Scientist: A methionine at the end of a helix, followed directly by an arginine, stands out at this site on our target, a GNAT family acetyltransferase from Cyclonatronum.

The target sequence is: MTITVKIADYEDPQDAAALLNILNSYSRDTMGQGHNLDPYVIENLIAELEDFPTAVSFLAYADGQPAGLANCFLGLSTFSARRLMNIHDLAVLPEFRGHGVGRKLLEAVETRARQMRCCKITLEVRDDNRAKALYLRHGYKPGTPEMLFWSKGLEVRGEGG

The starting binder, with two helices and 63 residues, is: KLTVDEKIARLERRYREKMAFILSALRYDDDEEERAGVLAVAAEAREIFERARGRLEEEKARQ

Computed backbone of the complex, before any changes:
């Protein structure tokens, strides 16, 4: 099985479709949302990514078939006054798991982060997610002491909030 | 609904913004290897932009 990774071209219909399909598969997973992406997301996400200058998405292909993605955003580490790369989504289609797709995606992300002069790569992972083993093997570590990821929902105009 | 010309203008604006962000990673005191890394990212972004513009120009030619 030959695995290649490319920077996604959001304007390429084939890449856009691959991103949505893989993200929707992940959304259905228990580590995702447990259900399909909302129609609004399917219709608008690619255009929103195109408008986000800091967005970088990676697509992994296994023998020419879309197999996985990493959706990333460049941010700023204020304590370092340097860029960081945040991995927002890392997903491998179930039929392609166990073949090194996740590793290849992380390698591509790290290469790009270094090219963009980032001081670190960050992510949020559930404590019960099997992907923790992959992250630990590649040098990712939890904060000490552990930090909680908190959120507050805000209503979006026109959606009924 | 955007016309093809409006889609091209949007693509060019997005490209300029993304390129500005990429090139802002260049620093005065970087060594040549570090600068080459940023410039490689810029070159890739240009290539992606040119392919996307090419697809829209073909669409325009069919109208």
């Amino acid at each position: 099985m030959t695995i290649t990774v490319k920077i996604a071209d959001y304007e390429d219909p084939q890449d856009a479709a691959a991103l949505l399909n893989i993200l929707n598969s992940y959304s259905r997973d228990t580590m995702g949302q447990g259900h399909n992406l909302d129609p609004y997301v399917i219709e608008n996400l690619i255009a929103e990514l195109e408008d986000f200058p800091t967005a970088v998405s990676f697509l992994a292909y296994a023998d020419g078939q879309p197999a996985g993605l990493a959706n990333c955003f460049l941010g700023l580490s204020t304590f370092s006054a340097r860029r960081l790369m945040n991995i927002h989504d890392l997903a491998v289609l179930p039929e392609f798991r166990g073949h090194g797709v996740g590793r290849k995606l992380l390698e591509a992300v790290e290469t790009r982060a270094r090219q963009m002069r980032c001081c670190k790569i960050t992510l949020e992972v559930r404590d019960d997610n099997r992907a923790k083993a992959l992250y630990l093997r590649h040098g990712y570590k939890p904060g000490t002491p552990e930090m909680l990821f908190w959120s507050k929902g805000l209503e979006v105009r026109g959606e009924g909030g | 609904k955007l016309t093809v010309d409006e889609k091209i203008a949007r693509l060019e604006r997005r490209y300029r913004e993304k390129m500005a962000f990429i090139l802002s990673a260049l620093r005065y005191d970087d060594d040549e290897e570090e600068r080459a890394g940023v410039l490689a990212v810029a070159a890739e972004a240009r290539e992606i932009f040119e392919r996307a513009r090419g697809r829209l120009e073909e669409e325009k030619a069919r109208q």

Colleague: All the structures and binding outcomes here are computed, not measured. Each round makes substitutions in the binder and is compared with the reference, the best design so far.

Scientist: Binder F21, in the first helix, rests against target T54, L74, R83 and M116, and has a backbone hydrogen bond with R83. Does F21R make the binder stick better?

Colleague: No, predicted binding is far worse, with no reliable pose. Arginine probably fails to replace the ring's greasy contacts, and it brings positive charge near R83.

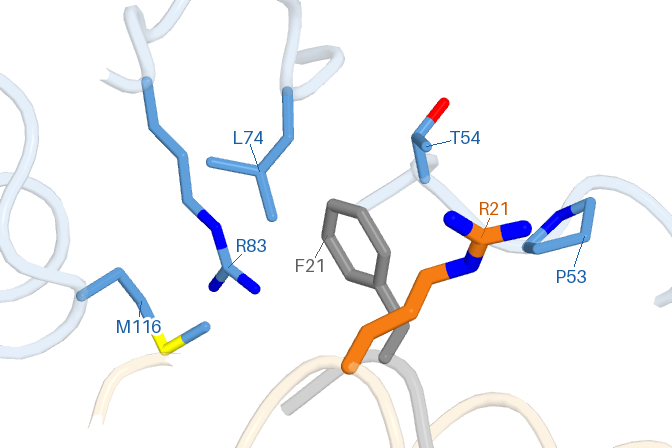
F21R beside target T54, L74, R83 and M116, with the old side chain gray, the new one orange and target residues blue. These views use one predicted model apiece and draw its polar contacts as dashes; the text goes by what most predictions agree on, which may be fewer bonds.

Scientist: Binder E17 only grazes target P53. Is E17K bad news for binding?

Colleague: No, the prediction is good news, and this becomes the reference. K17 brushes target D51 and P53, while binder K18 gains a hydrogen bond to the backbone of target A55. A positive charge plausibly suits the acidic surroundings of D51 better.

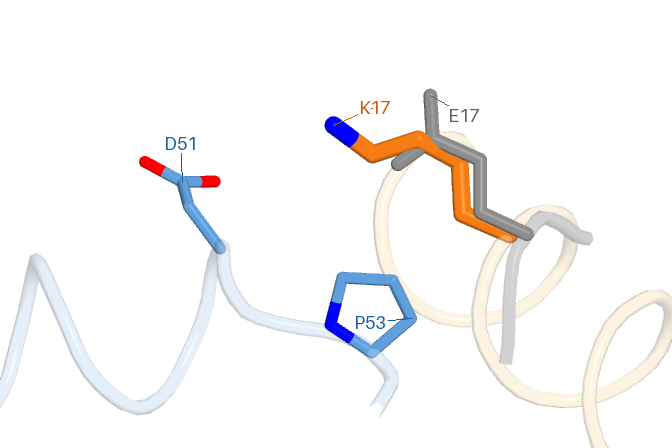
E17K near target D51 and P53.

Scientist: Binder A25 has a backbone hydrogen bond with target R117. E44, in the second helix, touches target I7 and forms a salt bridge with R112. What's the likely effect of A25G with E44D?

Colleague: A predicted loss. The hydrogen bond and salt bridge survive, but the shorter D44 leaves I7, and binder F21 loses a contact with target P53. Reduced packing or a glycine-loosened helix could be responsible.

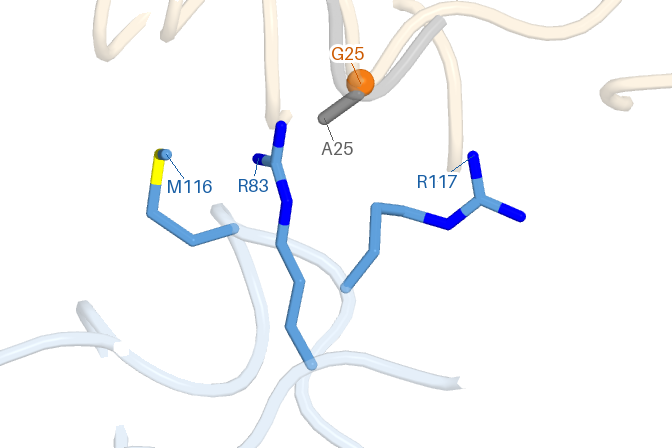
A25G near target R83, M116 and R117.

Scientist: Binder S24 hydrogen bonds to target R83, and E44 still meets I7 and R112. Is S24T with E44L an improvement or a regression?

Colleague: A large predicted regression, with no dependable placement. Leucine cannot pair with R112, and threonine's extra methyl may disturb the bond to R83. Their effects can't be separated.

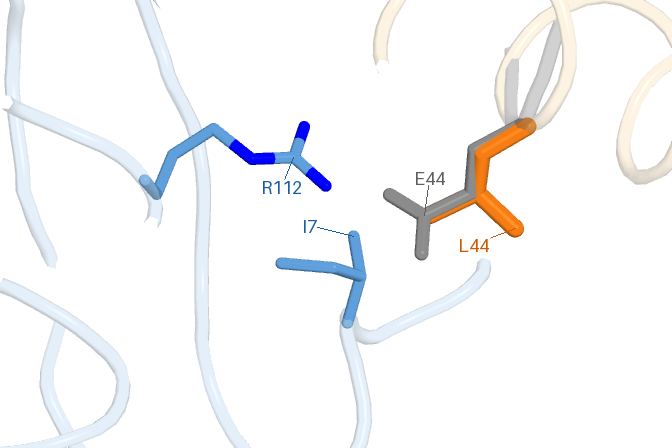
E44L beside target I7 and R112.

Scientist: Binder L11 touches target E11, while binder R14 forms salt bridges with target E11, E50 and D51. Is the L11M and R14L variant a weaker or stronger partner?

Colleague: Far weaker, it appears, and the predicted pose is uncertain. I suspect the loss of arginine's charge in that acidic cluster, though L11M may contribute.

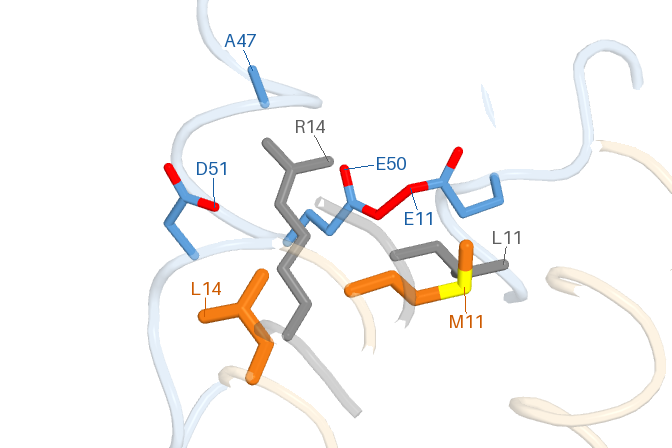
R14L and L11M near target E11, E50 and D51.

Scientist: Binder K1, at the chain's tip, has no lasting target contact. Does K1G improve binding?

Colleague: No, predicted binding stays roughly where it was. Glycine makes no steady contact either, and the reference keeps K1.

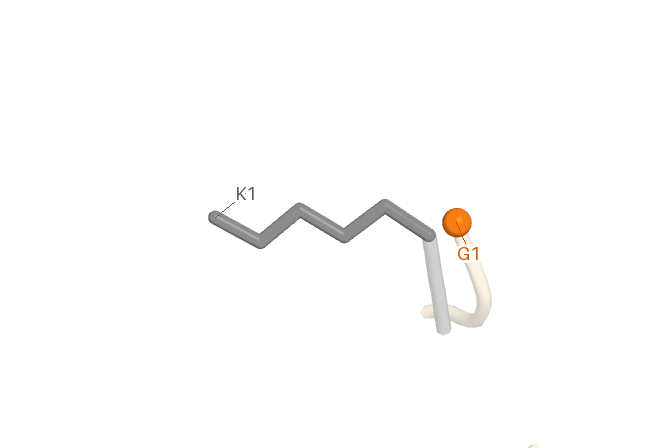
K1G, with no target residue close enough to show.

Scientist: Back to A25 and its backbone bond with target R117. Is A25E bad news?

Colleague: Yes, predicted binding falls. E25 lies against target R83, M116 and R117 and forms salt bridges with both arginines, but binder E34 loses its own bridge to R117. The two glutamates may compete, so added salt bridges need not bring a net gain.

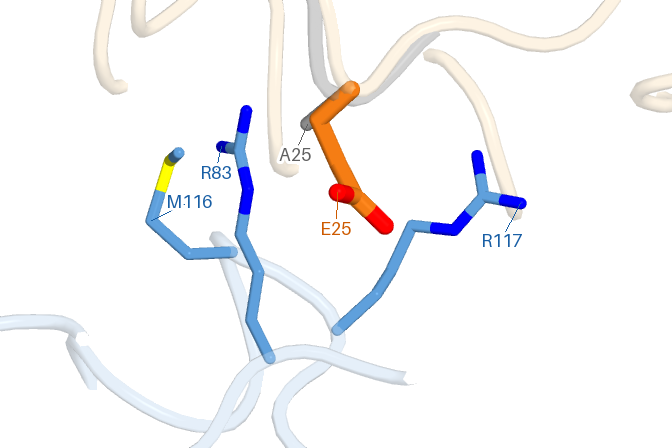
A25E beside target R83, M116 and R117.

Scientist: Binder R14 pairs with the three target acids, while K18 leans on target P53 and bonds to the A55 backbone. What should we expect from R14Q with K18H?

Colleague: Likely a large loss, as the model finds no convincing pose. Glutamine is polar but uncharged, and histidine is shorter than lysine and mostly neutral. Both failures involving R14 fit a need for its charge, though neither isolates it.

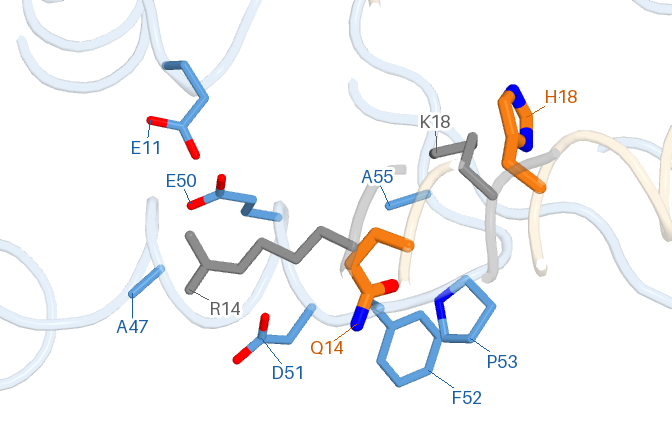
R14Q and K18H near target E11, E50, D51, P53 and A55.

Scientist: Binder I48 contacts target I7 and D9, and A25 has its backbone bond with R117. Is A25E with I48F an improvement or a regression?

Colleague: A predicted improvement, and both enter the reference. F48 covers target I7, A8 and D9. E25 again bridges R83 and R117, binder E34 loses its hold on R117, and K17 gains a bond to the target D51 backbone. Since A25E alone does worse, the ring's broader packing probably drives the gain.

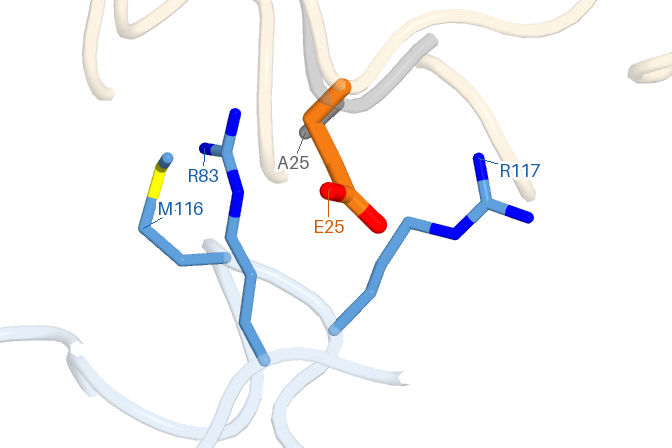
A25E near target R83, M116 and R117.

Scientist: Binder V38 touches target R117 and shares a backbone hydrogen bond with Q115. E44 meets I7 and R112. Is V38A with E44M weaker or stronger?

Colleague: Much weaker in the prediction, with no trustworthy pose. Alanine offers less packing surface, and methionine has no charge for R112, so either could be the cause.

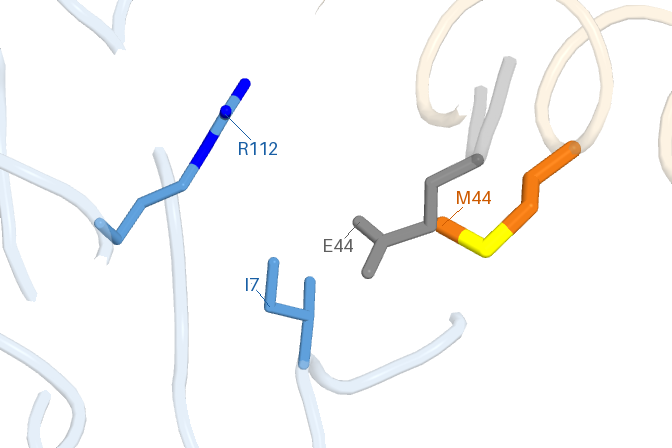
E44M beside target I7 and R112.

Scientist: In the binder's loop, Y28 has no steady partner and D30 forms a salt bridge with target R117. Do Y28H and D30V together make it stick better?

Colleague: Yes, predicted binding improves, and both are carried forward. H28 grazes R117, V30 nestles against it, and binder E34 regains its bridge there. Binder R27 no longer sits close to the like charges of target R82 and R117, though K17 loses its bond to D51. Having fewer acids competing for R117 may help, but neither substitution can claim the credit alone.

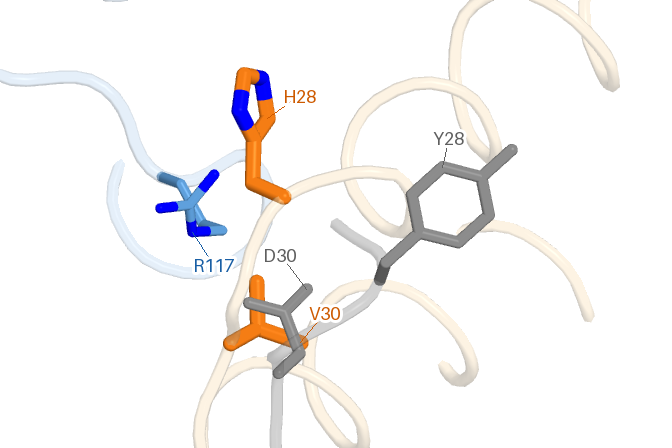
D30V and Y28H near target R117.

Scientist: Binder L11 touches target E11, and V41 fits against target R112, Q115 and M116. Is L11Y with V41Y bad news?

Colleague: Yes, very bad news in the model, which cannot place the binder reliably. Tyrosine may be too bulky where valine meets the target helix, although L11Y could also interfere.

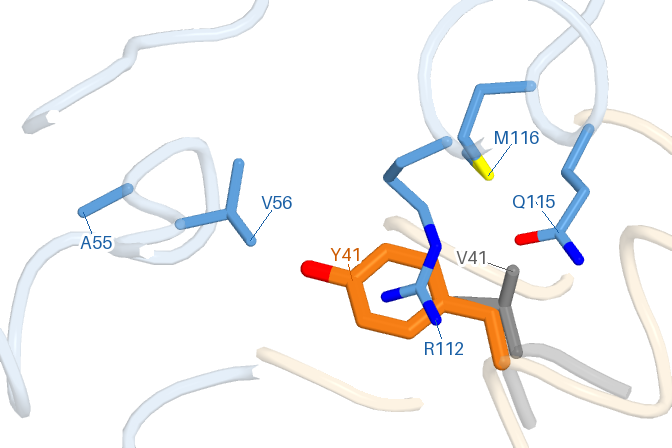
V41Y beside target R112, Q115 and M116.

Scientist: Binder K17 skims target D51 and P53, and F48 covers I7, A8 and D9. What's the likely effect of K17E with F48Y?

Colleague: Likely a loss. E17 only brushes P53, while Y48 hydrogen bonds to the I7 backbone and touches I7 and D9 but leaves A8. Binder R13 and R55 gain salt bridges to target D51 and D9, respectively. Undoing the favorable E17K may explain the drop, so the tyrosine's own effect is unclear.

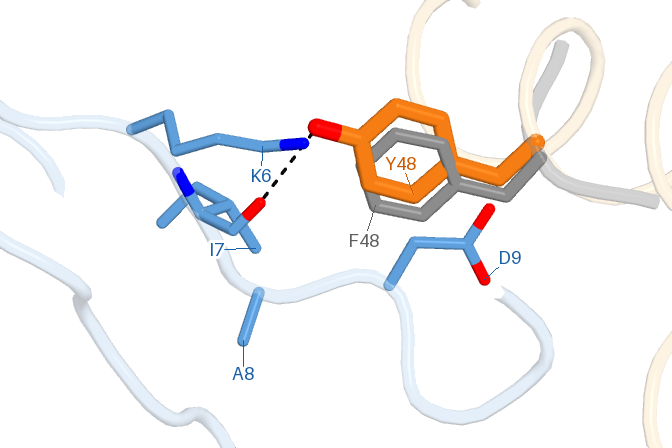
F48Y beside target I7, A8 and D9.

Scientist: Binder E25 bridges target R83 and R117, and V38 rests on R117. Is E25V with V38N an improvement or a regression?

Colleague: A large predicted regression, leaving the pose unresolved. Valine gives up the salt bridges, asparagine makes a nonpolar contact polar, and both suit helices less well than glutamate does. Alanine is tolerated at 25 in earlier references, so lost charge may not be the whole explanation.

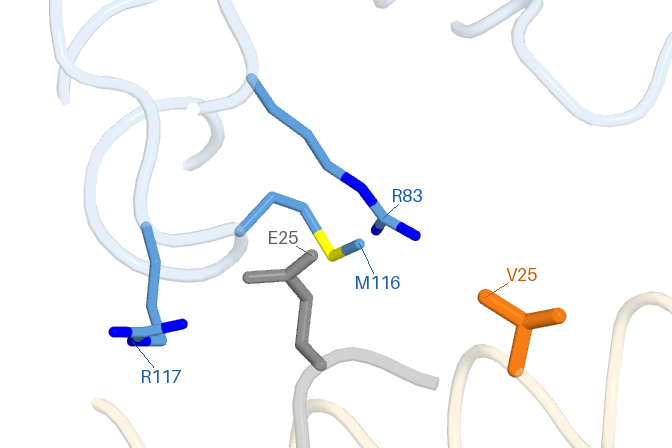
E25V laid onto the earlier design's pose, near target R83, M116 and R117.

Scientist: Neither K1 nor I8 of the binder holds a target contact. Is K1G with I8F a weaker or stronger partner?

Colleague: Apparently neither, by prediction, so the reference stands. Both new residues stay uninvolved. Binder K17 regains its bond to target D51 and R55 touches target P13, without evident benefit.

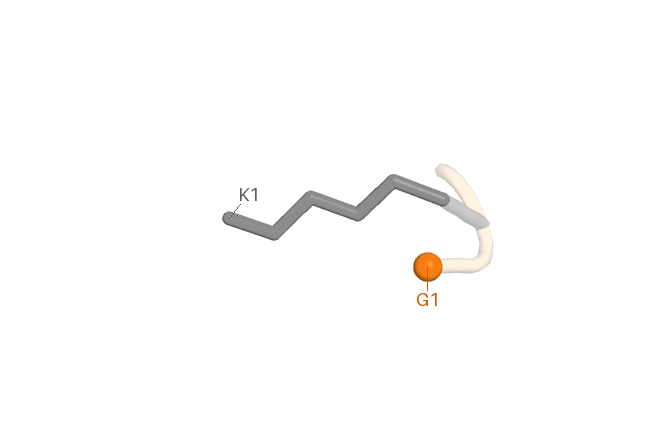
K1G, with no target residue near enough to draw.

Scientist: Binder E25 pairs with target R83 and R117, and E34 also pairs with R117. Does E25Y with E34D improve binding?

Colleague: No, predicted binding worsens. Y25 lies against R83 and M116 and has a backbone bond with R117, D34 keeps the salt bridge, and binder V38 regains its backbone bond with target Q115. However, binder F21 loses both its packing and its hydrogen bond with R83. The tyrosine may be crowding it, though the shorter acid could matter too.

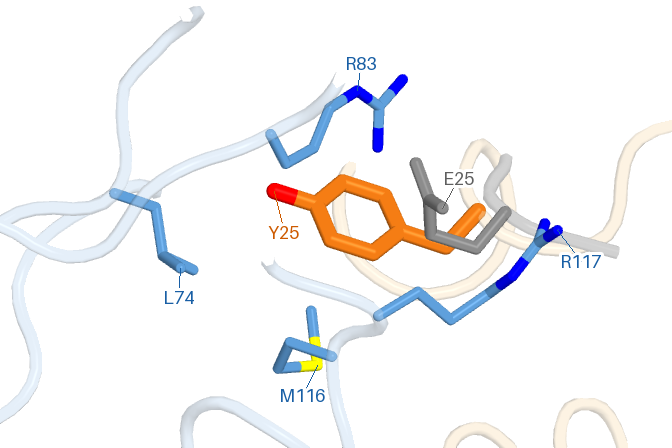
E25Y near target L74, R83, M116 and R117.

Scientist: Binder K1 still has no steady partner. Is K1G alone bad news on this reference?

Colleague: Neither good nor bad, the model says. G1 holds no contact either, and the substitution is not kept.

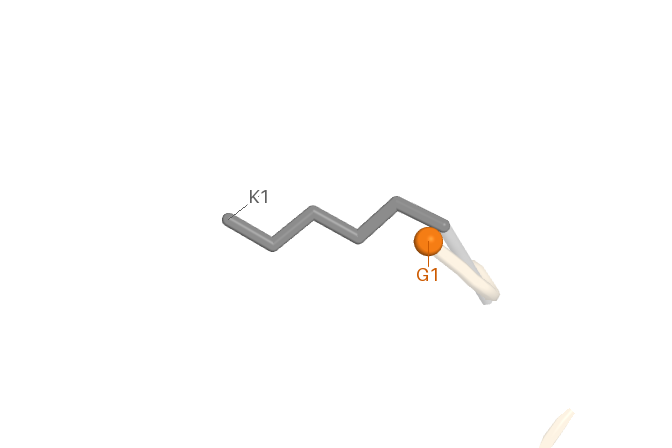
K1G, without any nearby target residue drawn.

Scientist: Binder E32 and R46, in the second helix, make no lasting target contacts. What's the likely effect of E32D with R46Q?

Colleague: Likely no real change, so the reference stays. Neither replacement engages the target. Binder R27 comes near the like charge of target R83, at no clear cost.

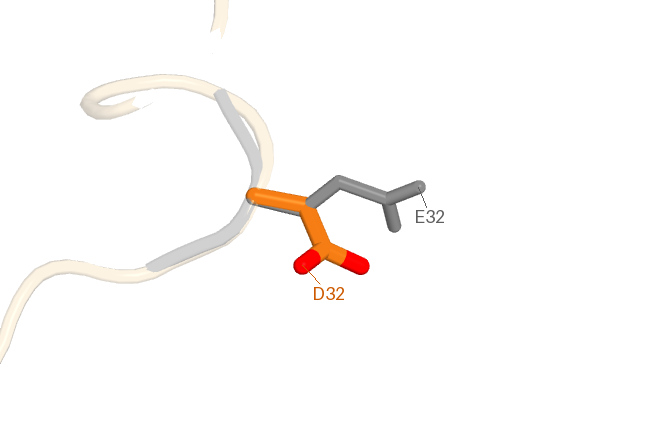
E32D, with no target residue close enough to appear.

Scientist: Which design comes out best overall?

Colleague: The one carrying E17K, A25E, Y28H, D30V and I48F. It is predicted to bind far better than the start, with a confidently modelled interface.

Its sequence is: KLTVDEKIARLERRYRKKMAFILSELRHDVDEEERAGVLAVAAEAREFFERARGRLEEEKARQ

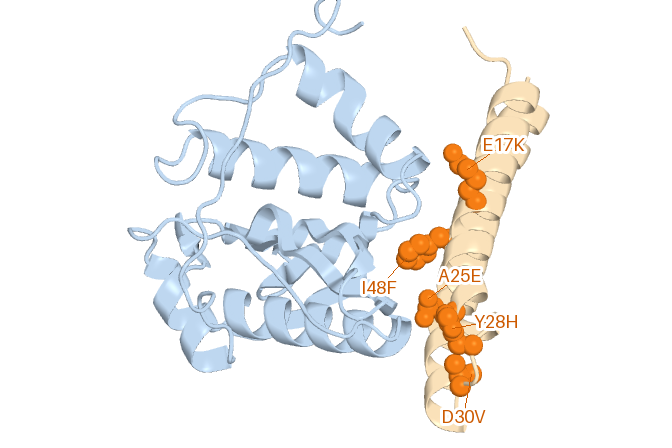
The final complex, with the target pale blue, the binder pale orange and side chains that differ from the start as orange spheres.

Scientist: So what does this target want from a binder?

Colleague: The predictions favor phenylalanine at binder position 21, against target P53, T54, L74, R83 and M116, and another at 48, over I7, A8 and D9. They favor positive charge along the first helix, with R14 at the acidic cluster, K17 near D51 and K18 reaching the target backbone. The target's arginines are met by binder S24 and E25 at R83, E25 and E34 at R117, and E44 at R112, with compact valines at 30, 38 and 41 supplying packing. Much of this rests on paired substitutions, and E25 is unfavorable when introduced alone.

The predictions argue against arginine at 21 and, less directly, against neutralizing 14 or 44, putting bulky rings at 25 or 41, or crowding acids around R117. The substitutions at 1, 8, 32 and 46, which lack steady target contacts, make little predicted difference.